# Fitting a nanobody to a mixed surface on an ABC transporter protein

The site on this bacterial ABC transporter domain-containing protein sets leucines and phenylalanines among acidic and basic side chains. A binder has to cover the greasy patches without burying charges unpaired.

Target sequence: MADSHDSSVVVSEALRADDLGKRVPLPSGELTILDGVGFTIAKGEAVAIVGASGSGKSTLLSLLAGLDVPSQGRVLLDGAALSALDEDGRARVRGEKVGFVFQSFQLLPSLTALENVMLPLELRGDDDAEGPARAILSQVGLGERLGHYPRQLSGGEQQRVALARAFVTRPAVLFADEPTGNLDTTTGQAIVELLFKLNRDAGTTLVLVTHDERLAARCGRILRLDGGRLVKA

Starting nanobody: QVQLVESGGGLVQPGGSLRLSCVASGFTSSGVMDNWFRQAPGKEREFVAGVLSKLGRTYYADSVKGRFTVSRDDAKNTVYLQMNSLKPEDTGVYYCKRNDFDGLIELWGQGTQVTVSS

The predicted pose of the binder on its target:
Amino acid sequence: MADSHDSSVVVSEALRADDLGKRVPLPSGELTILDGVGFTIAKGEAVAIVGASGSGKSTLLSLLAGLDVPSQGRVLLDGAALSALDEDGRARVRGEKVGFVFQSFQLLPSLTALENVMLPLELRGDDDAEGPARAILSQVGLGERLGHYPRQLSGGEQQRVALARAFVTRPAVLFADEPTGNLDTTTGQAIVELLFKLNRDAGTTLVLVTHDERLAARCGRILRLDGGRLVKA
Amino acid sequence: QVQLVESGGGLVQPGGSLRLSCVASGFTSSGVMDNWFRQAPGKEREFVAGVLSKLGRTYYADSVKGRFTVSRDDAKNTVYLQMNSLKPEDTGVYYCKRNDFDGLIELWGQGTQVTVSS
Repeated sequence: MADSHDSSVVVSEALRADDLGKRVPLPSGELTILDGVGFTIAKGEAVAIVGASGSGKSTLLSLLAGLDVPSQGRVLLDGAALSALDEDGRARVRGEKVGFVFQSFQLLPSLTALENVMLPLELRGDDDAEGPARAILSQVGLGERLGHYPRQLSGGEQQRVALARAFVTRPAVLFADEPTGNLDTTTGQAIVELLFKLNRDAGTTLVLVTHDERLAARCGRILRLDGGRLVKA
Repeated sequence: QVQLVESGGGLVQPGGSLRLSCVASGFTSSGVMDNWFRQAPGKEREFVAGVLSKLGRTYYADSVKGRFTVSRDDAKNTVYLQMNSLKPEDTGVYYCKRNDFDGLIELWGQGTQVTVSS
């Protein structure tokens, strides 16, 4: 077969890293942050990426999500080769296929809870953003808080809005970056239970970046990153 | 890659009107939210109004509802803020701000001065 393109292939992988590397220039030379990272994640799988500070896990997350460009290798996200795209193309893939939950919530303070959750649907051009947004906000326990702004919400409530926003588009892949890092233990445990409940209910592929071993153990598989390399996946 | 340039500011009497423009240069293919913020001397920037690129939904701070209108002209890649019934408290530097999906990337303009005084 001479044709390298095959758009008819059903993609069973949600995420694939092929020989992934990232290097940055320094005055003293080049710093290697990631070196030869390779793995696949199946659709519907929940996978944790763990490592110490400086292991490269934040850099890896950025490359997998299309927020940064690798120095070597490539990332395929739901069949889309991110390295073949410019920033506009990566932004389009993120908007269509990616949900994000951040340690710092990242809610737009000028919008209500309902408006924050509606936003990704509206930017995608959906005709009815309000119905799905109300439904998922009720599901995360905020049915009585739809009109509240982030400044009127607790940290746990803000993270529930962020979860609702991340799942409302039914993304192909959801990235969670230290989702309980800004929460007390009890509130954090409730958020974890909600994250995994939403993940199971939606069947969404989950990539969880954390240093918390107890949280990582909730995933079906753990990828350990040390010194920019995977160790004993 | 995208630059935002505001214009249309100036000196106006209380009760008067101004129309601000924000021209976005460069390519934009994804849905965005375009916003107006303002900053009075010694104060933090505050949200004024916003508009979505696709469905055109608009948002307003309570302090400007009924007086200000935000709109887009997609053919010109321009966002407008029509300011009517201006008050001295509307004085400040007005900034255009663009957010991509989920707010991961944001871009600010340089600002345009609006002064409301007799």

Every structure and binding effect here comes from computation, not experiment. Each trial alters the baseline, the best design so far. Residues belong to the binder unless marked as the target's, and numbering runs sequentially along each chain, not by an antibody scheme.

## 1. D102→E

D102 in CDR3 grazes target F100 and R165. If D102→E is made, binding is likely to be comparable, and the baseline stays. The binder shifts and the longer side chain rests against target F100, without evident benefit.

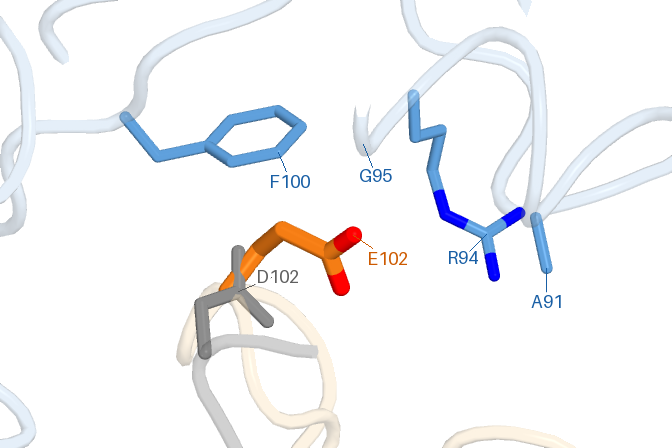
D102→E near target A91, R94, G95 and F100, with the old side chain gray, the new one orange and target residues blue. Here and below, any dashes link polar atoms that lie close in one sampled model; only those that persist from model to model count as bonds in the text.

## 2. R57→L

R57 in CDR2 forms a salt bridge with target E122. With R57→L, predicted binding suffers badly. No reliable pose emerges, plausibly because leucine cannot pair with the carboxylate.

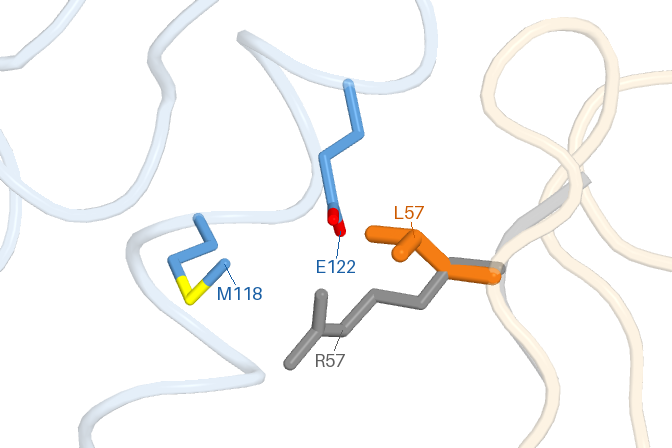
R57→L, overlaid on the baseline pose beside target M118 and E122.

## 3. Y59→N

Y59 in CDR2 lies against target L111 and E115. The Y59→N variant's affinity is estimated to be lower than the baseline's. Its placement is uncertain; a small polar amide probably cannot replace the ring's broad surface.

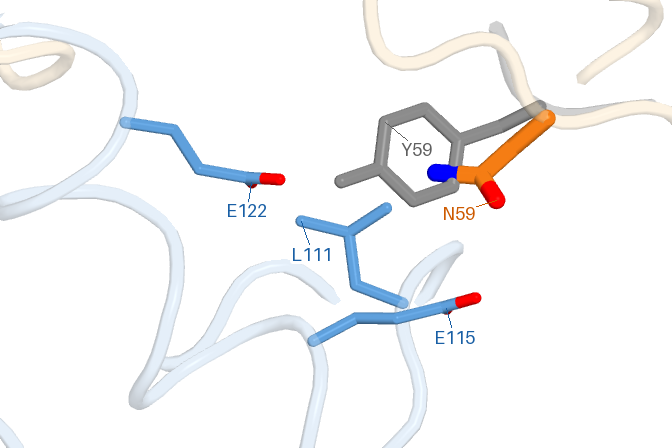
Y59→N, overlaid on the baseline pose beside target L111, E115 and E122.

## 4. V32→N + L55→W + R57→T

V32 in CDR1 brushes target L123, while in CDR2, L55 leans on target E122 and R57 pairs with its charge. Where these changes are made, modelled affinity drops steeply. The complex is poorly defined. Losing the salt bridge may suffice, as trial 2 suggests, but the effects are not separated.

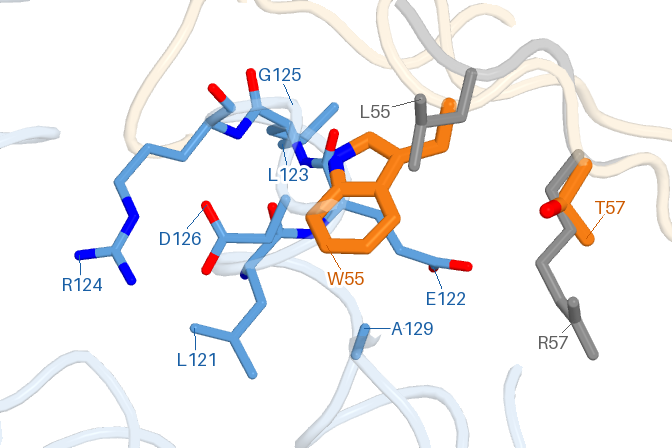
L55→W + R57→T, overlaid on the baseline pose around target E122, L123 and R124.

## 5. D100→Y

D100 in CDR3 makes a salt bridge with target R94. If D100→Y is made, binding is likely to be similar, so the baseline stands. Tyrosine only skims target E87 and R94, suggesting that this bridge is dispensable.

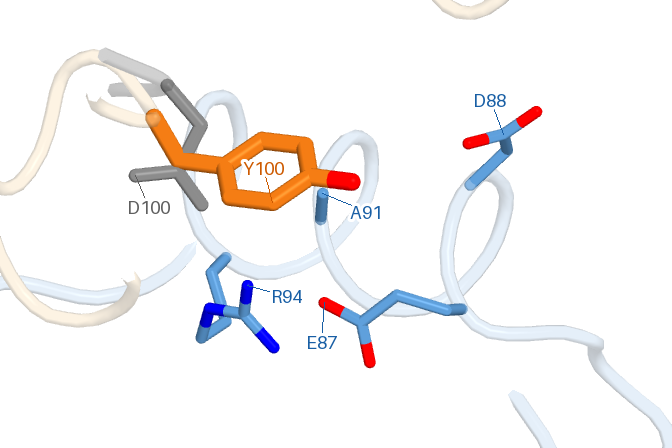
D100→Y near target E87, D88, A91 and R94.

## 6. G31→L

G31 in CDR1 just reaches target L123. With G31→L, predicted binding suffers heavily. The variant has no dependable pose; the loop may struggle to accommodate leucine's bulk.

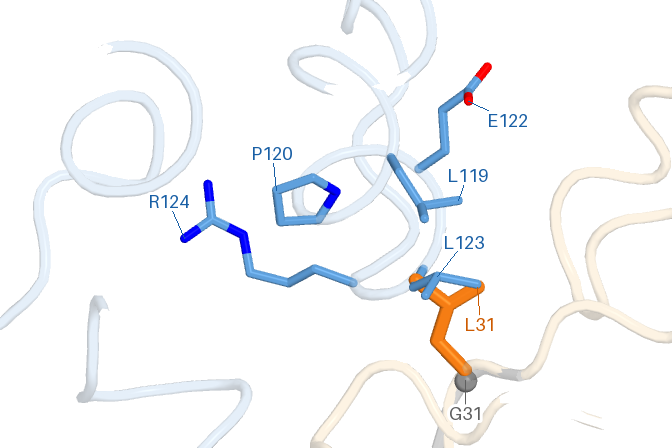
G31→L, overlaid on the baseline pose near target L119, P120 and L123.

## 7. L104→I

L104 in CDR3 sits against target F102. The L104→I variant's affinity is estimated to be higher, and it becomes the baseline. Isoleucine keeps that contact and adds target L67 and F100, so branching nearer the backbone apparently fits this hydrophobic patch better.

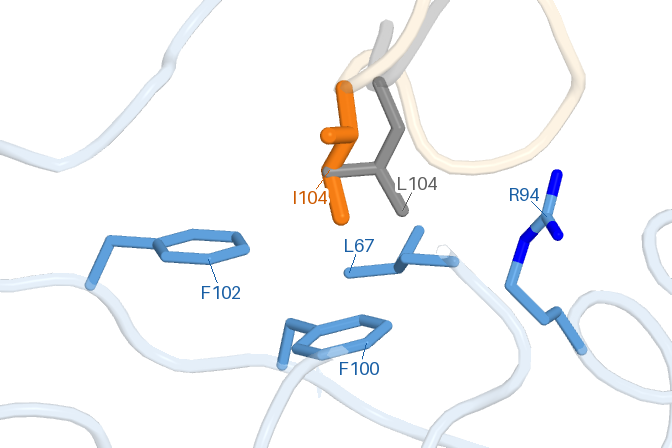
L104→I among target L67, R94, F100 and F102.

## 8. K54→L

K54 in CDR2 lies along target L123. Where K54→L is made, computed affinity falls sharply. No clear pose results, hinting that lysine offers more than nonpolar surface.

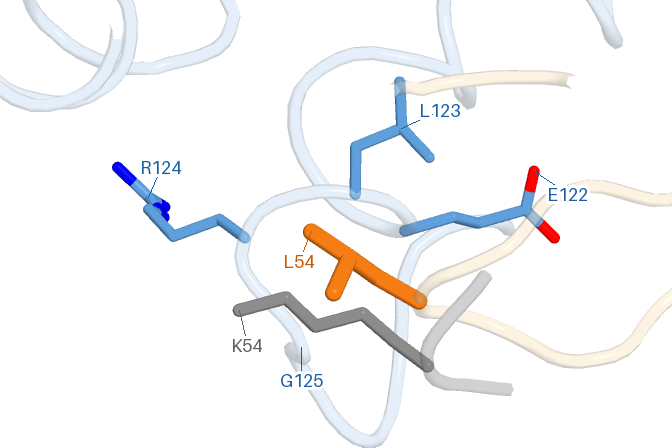
K54→L, overlaid on the baseline pose beside target E122 through G125.

## 9. G31→V

G31 makes only glancing contact with target L123. If G31→V is made, binding is likely to be comparable, and glycine stays. The binder shifts: valine finds no lasting partner, V32 meets target L123, and L52 leaves target E122. Such an adjustment may accommodate valine more easily than the larger leucine.

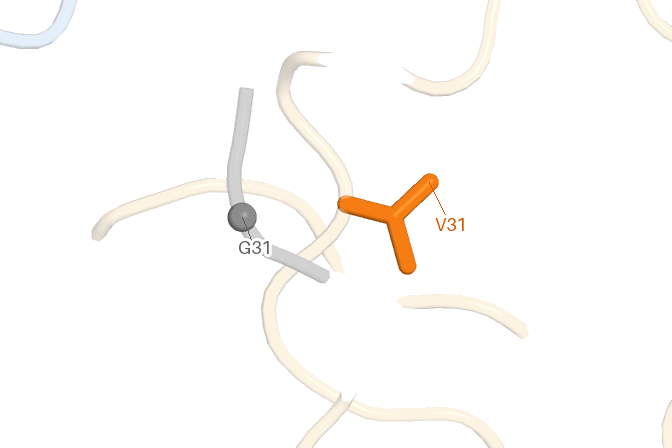
G31→V, with the old binder overlaid on the new pose and no target residue near enough to draw.

## 10. T28→N

T28 in CDR1 hydrogen-bonds to target D88. With T28→N, predicted binding suffers. Asparagine merely brushes target E87 and D88, and in the shifted pose N99 gains target L108 while L52 loses target E122. The missing hydrogen bond is a plausible cause.

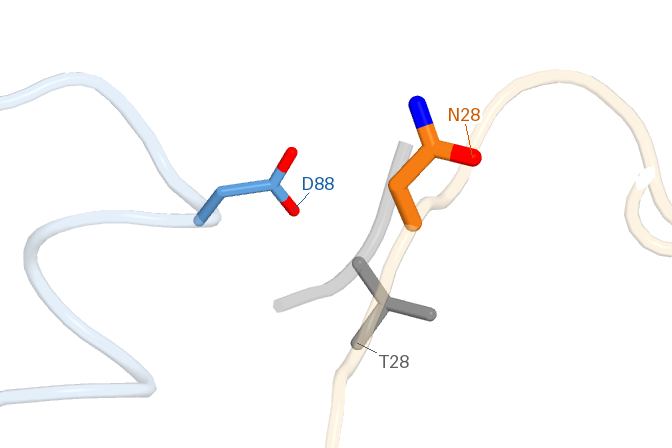
T28→N beside target D88, with the old binder overlaid on the new pose.

## 11. F27→T + M33→G + F101→N

In CDR1, F27 grazes target D88 and M33 covers target L111; F101 in CDR3 contacts target G95, P120 and L123. This variant's affinity is estimated to be lower than the baseline's. It cannot be placed reliably. Stripping hydrophobic side chains probably hurts, though no single change can be blamed.

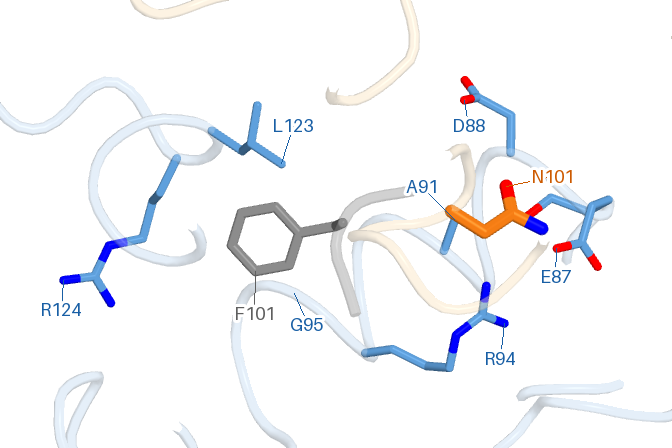
F101→N, overlaid on the baseline pose near target R94, G95 and L123.

## 12. S53→W + D102→E + G103→R

S53 in CDR2 skims target L123; in CDR3, D102 skims target F100 and G103 has no consistent partner. Where these changes are made, modelled affinity climbs, and all three enter the baseline.

W53 makes no stable contact. E102 meets target A91 and forms a backbone hydrogen bond with target R94, while R103 lies against target E87 and forms a salt bridge with target D88. The binder repositions, bringing N99 onto target L108 and F101 onto target L108 and L119. Meanwhile L52, Y59 and F101 lose target E122, E115 and G95, respectively. D102→E alone is neutral in trial 1, so the gain probably involves the other changes or the combination.

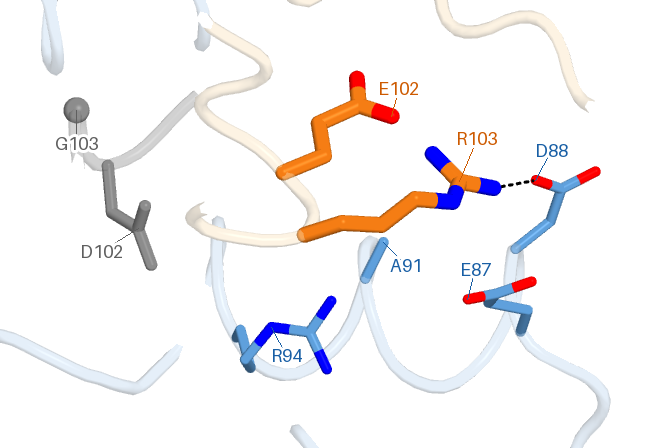
D102→E + G103→R near target E87, D88, A91 and R94, with the old binder overlaid on the new pose.

## 13. K54→M

K54 now both rests on target L123 and hydrogen-bonds to its backbone. If K54→M is made, binding is likely to be much poorer. Methionine preserves the packing but cannot donate that bond. Together with trial 8, this points to lysine's amino group as important.

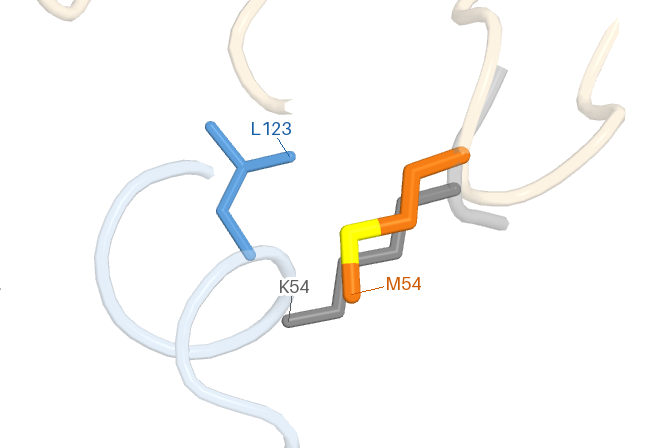
K54→M beside target L123.

## 14. L52→I

L52 in CDR2 presses against target L119. With L52→I, predicted binding improves, and the change joins the baseline. Isoleucine touches the same residue, so the contacts do not explain the gain.

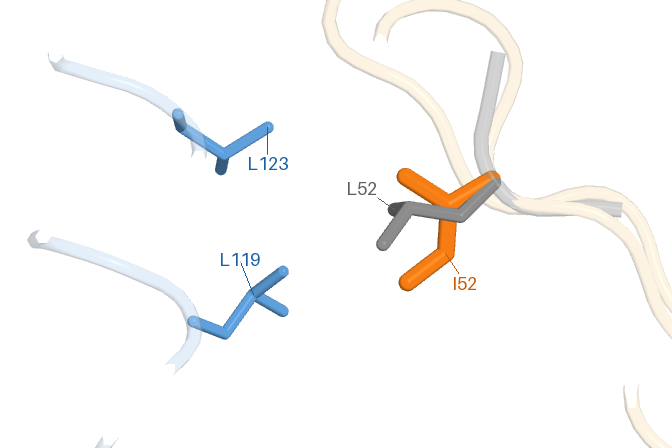
L52→I beside target L119 and L123.

## 15. N35→S + I52→L + I104→T

N35 in CDR1 grazes target S110, I52 meets target L119, and I104 spans target L67, F100 and F102. This variant's affinity is estimated to be far below the baseline's.

S35 has no regular partner, L52 still meets target L119, and T104 keeps only target F102. F101 gains target R165, while R103 approaches the like charge of target R94. Undoing trial 14 and putting a polar group on the hydrophobic patch may both contribute.

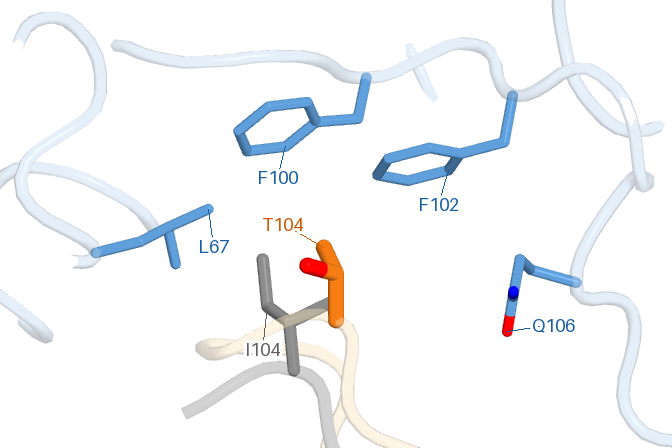
I104→T among target L67, F100, F102 and Q106.

## 16. L55→T

L55 in CDR2 leans on target E122. Where L55→T is made, computed affinity plunges. Threonine holds that contact and Y59 regains target E115, but N99 loses target L108 and I104 loses target F102. The smaller, polar side chain may disturb how CDR3 is seated.

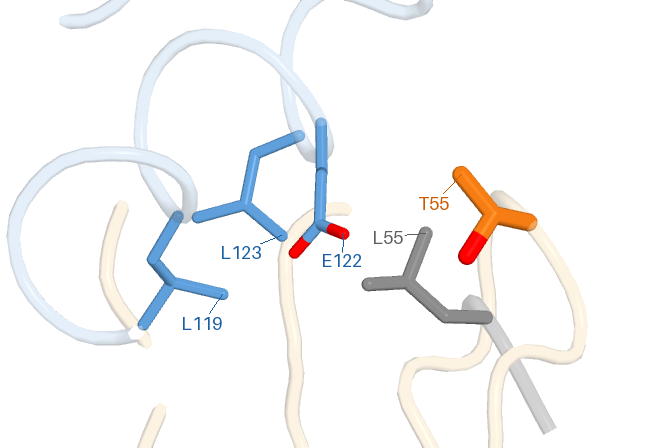
L55→T near target L119, E122 and L123.

## 17. G31→I + N99→Y + R103→G

G31 now lacks a stable partner. In CDR3, N99 rests on target L108, and R103 now only brushes target L67, E87 and R94. If these changes are made, binding is likely to be far poorer.

I31 reaches target L123, Y99 covers target L108 and P109, and G103 grazes target F102 and Q106. As the binder moves, E102 gains target F100 but loses its backbone hydrogen bond with target R94. The added packing apparently fails to offset the rearrangement, and no change is isolated.

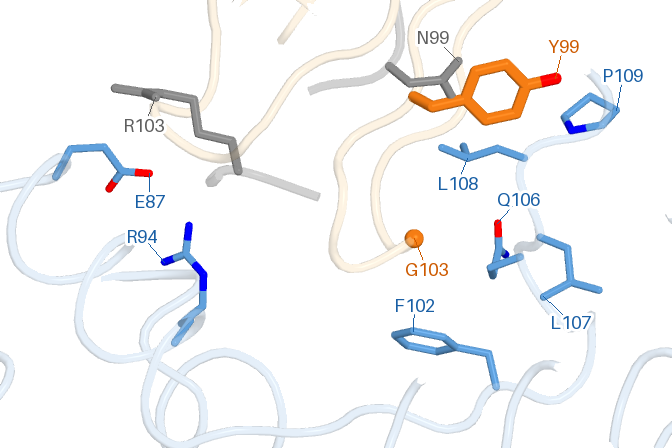
N99→Y + R103→G near target E87, R94, F102, Q106, L108 and P109.

## The resulting design

The best design comes from trial 14 and carries L52→I + S53→W + D102→E + G103→R + L104→I. It is predicted to bind much better than the starting nanobody, with moderate confidence in the modelled interface.

Final sequence: QVQLVESGGGLVQPGGSLRLSCVASGFTSSGVMDNWFRQAPGKEREFVAGVIWKLGRTYYADSVKGRFTVSRDDAKNTVYLQMNSLKPEDTGVYYCKRNDFERIIELWGQGTQVTVSS

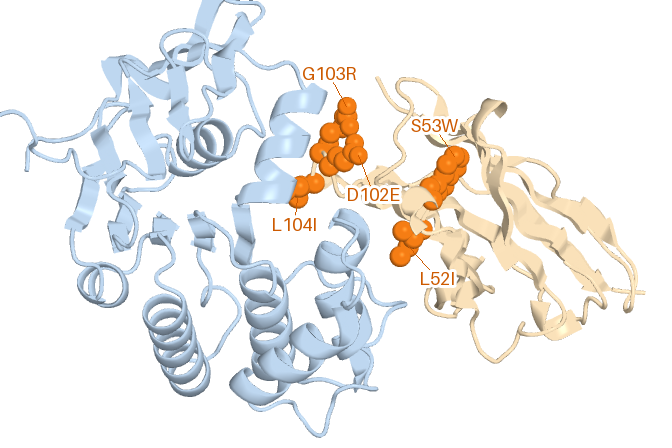
The final complex, with the target pale blue, the binder pale orange and side chains that differ from the start as orange spheres.

## What this target wants

The predictions favor a CDR2 that grips the helix bearing target L119, E122 and L123. That means arginine at 57 for the salt bridge, lysine at 54 to reach the backbone, and isoleucine at 52 and leucine at 55 for packing. Y59 and M33 cover target L111, while framework F37 and F47, never varied, meet target P109 and S110.

In CDR3, they favor isoleucine at 104 against target L67, F100 and F102. F101 on the target's leucines, N99 on target L108, and the W53, E102 and R103 set have support only from grouped changes, and E102 sits near the like charge of target D88.

The predictions argue against making 54 or 57 nonpolar, putting small polar residues at 55 or 59, and placing leucine at 31 or asparagine at 28. Extra contact alone does not assure a predicted gain: polar partners need preserving, and even the choice between leucine and isoleucine matters.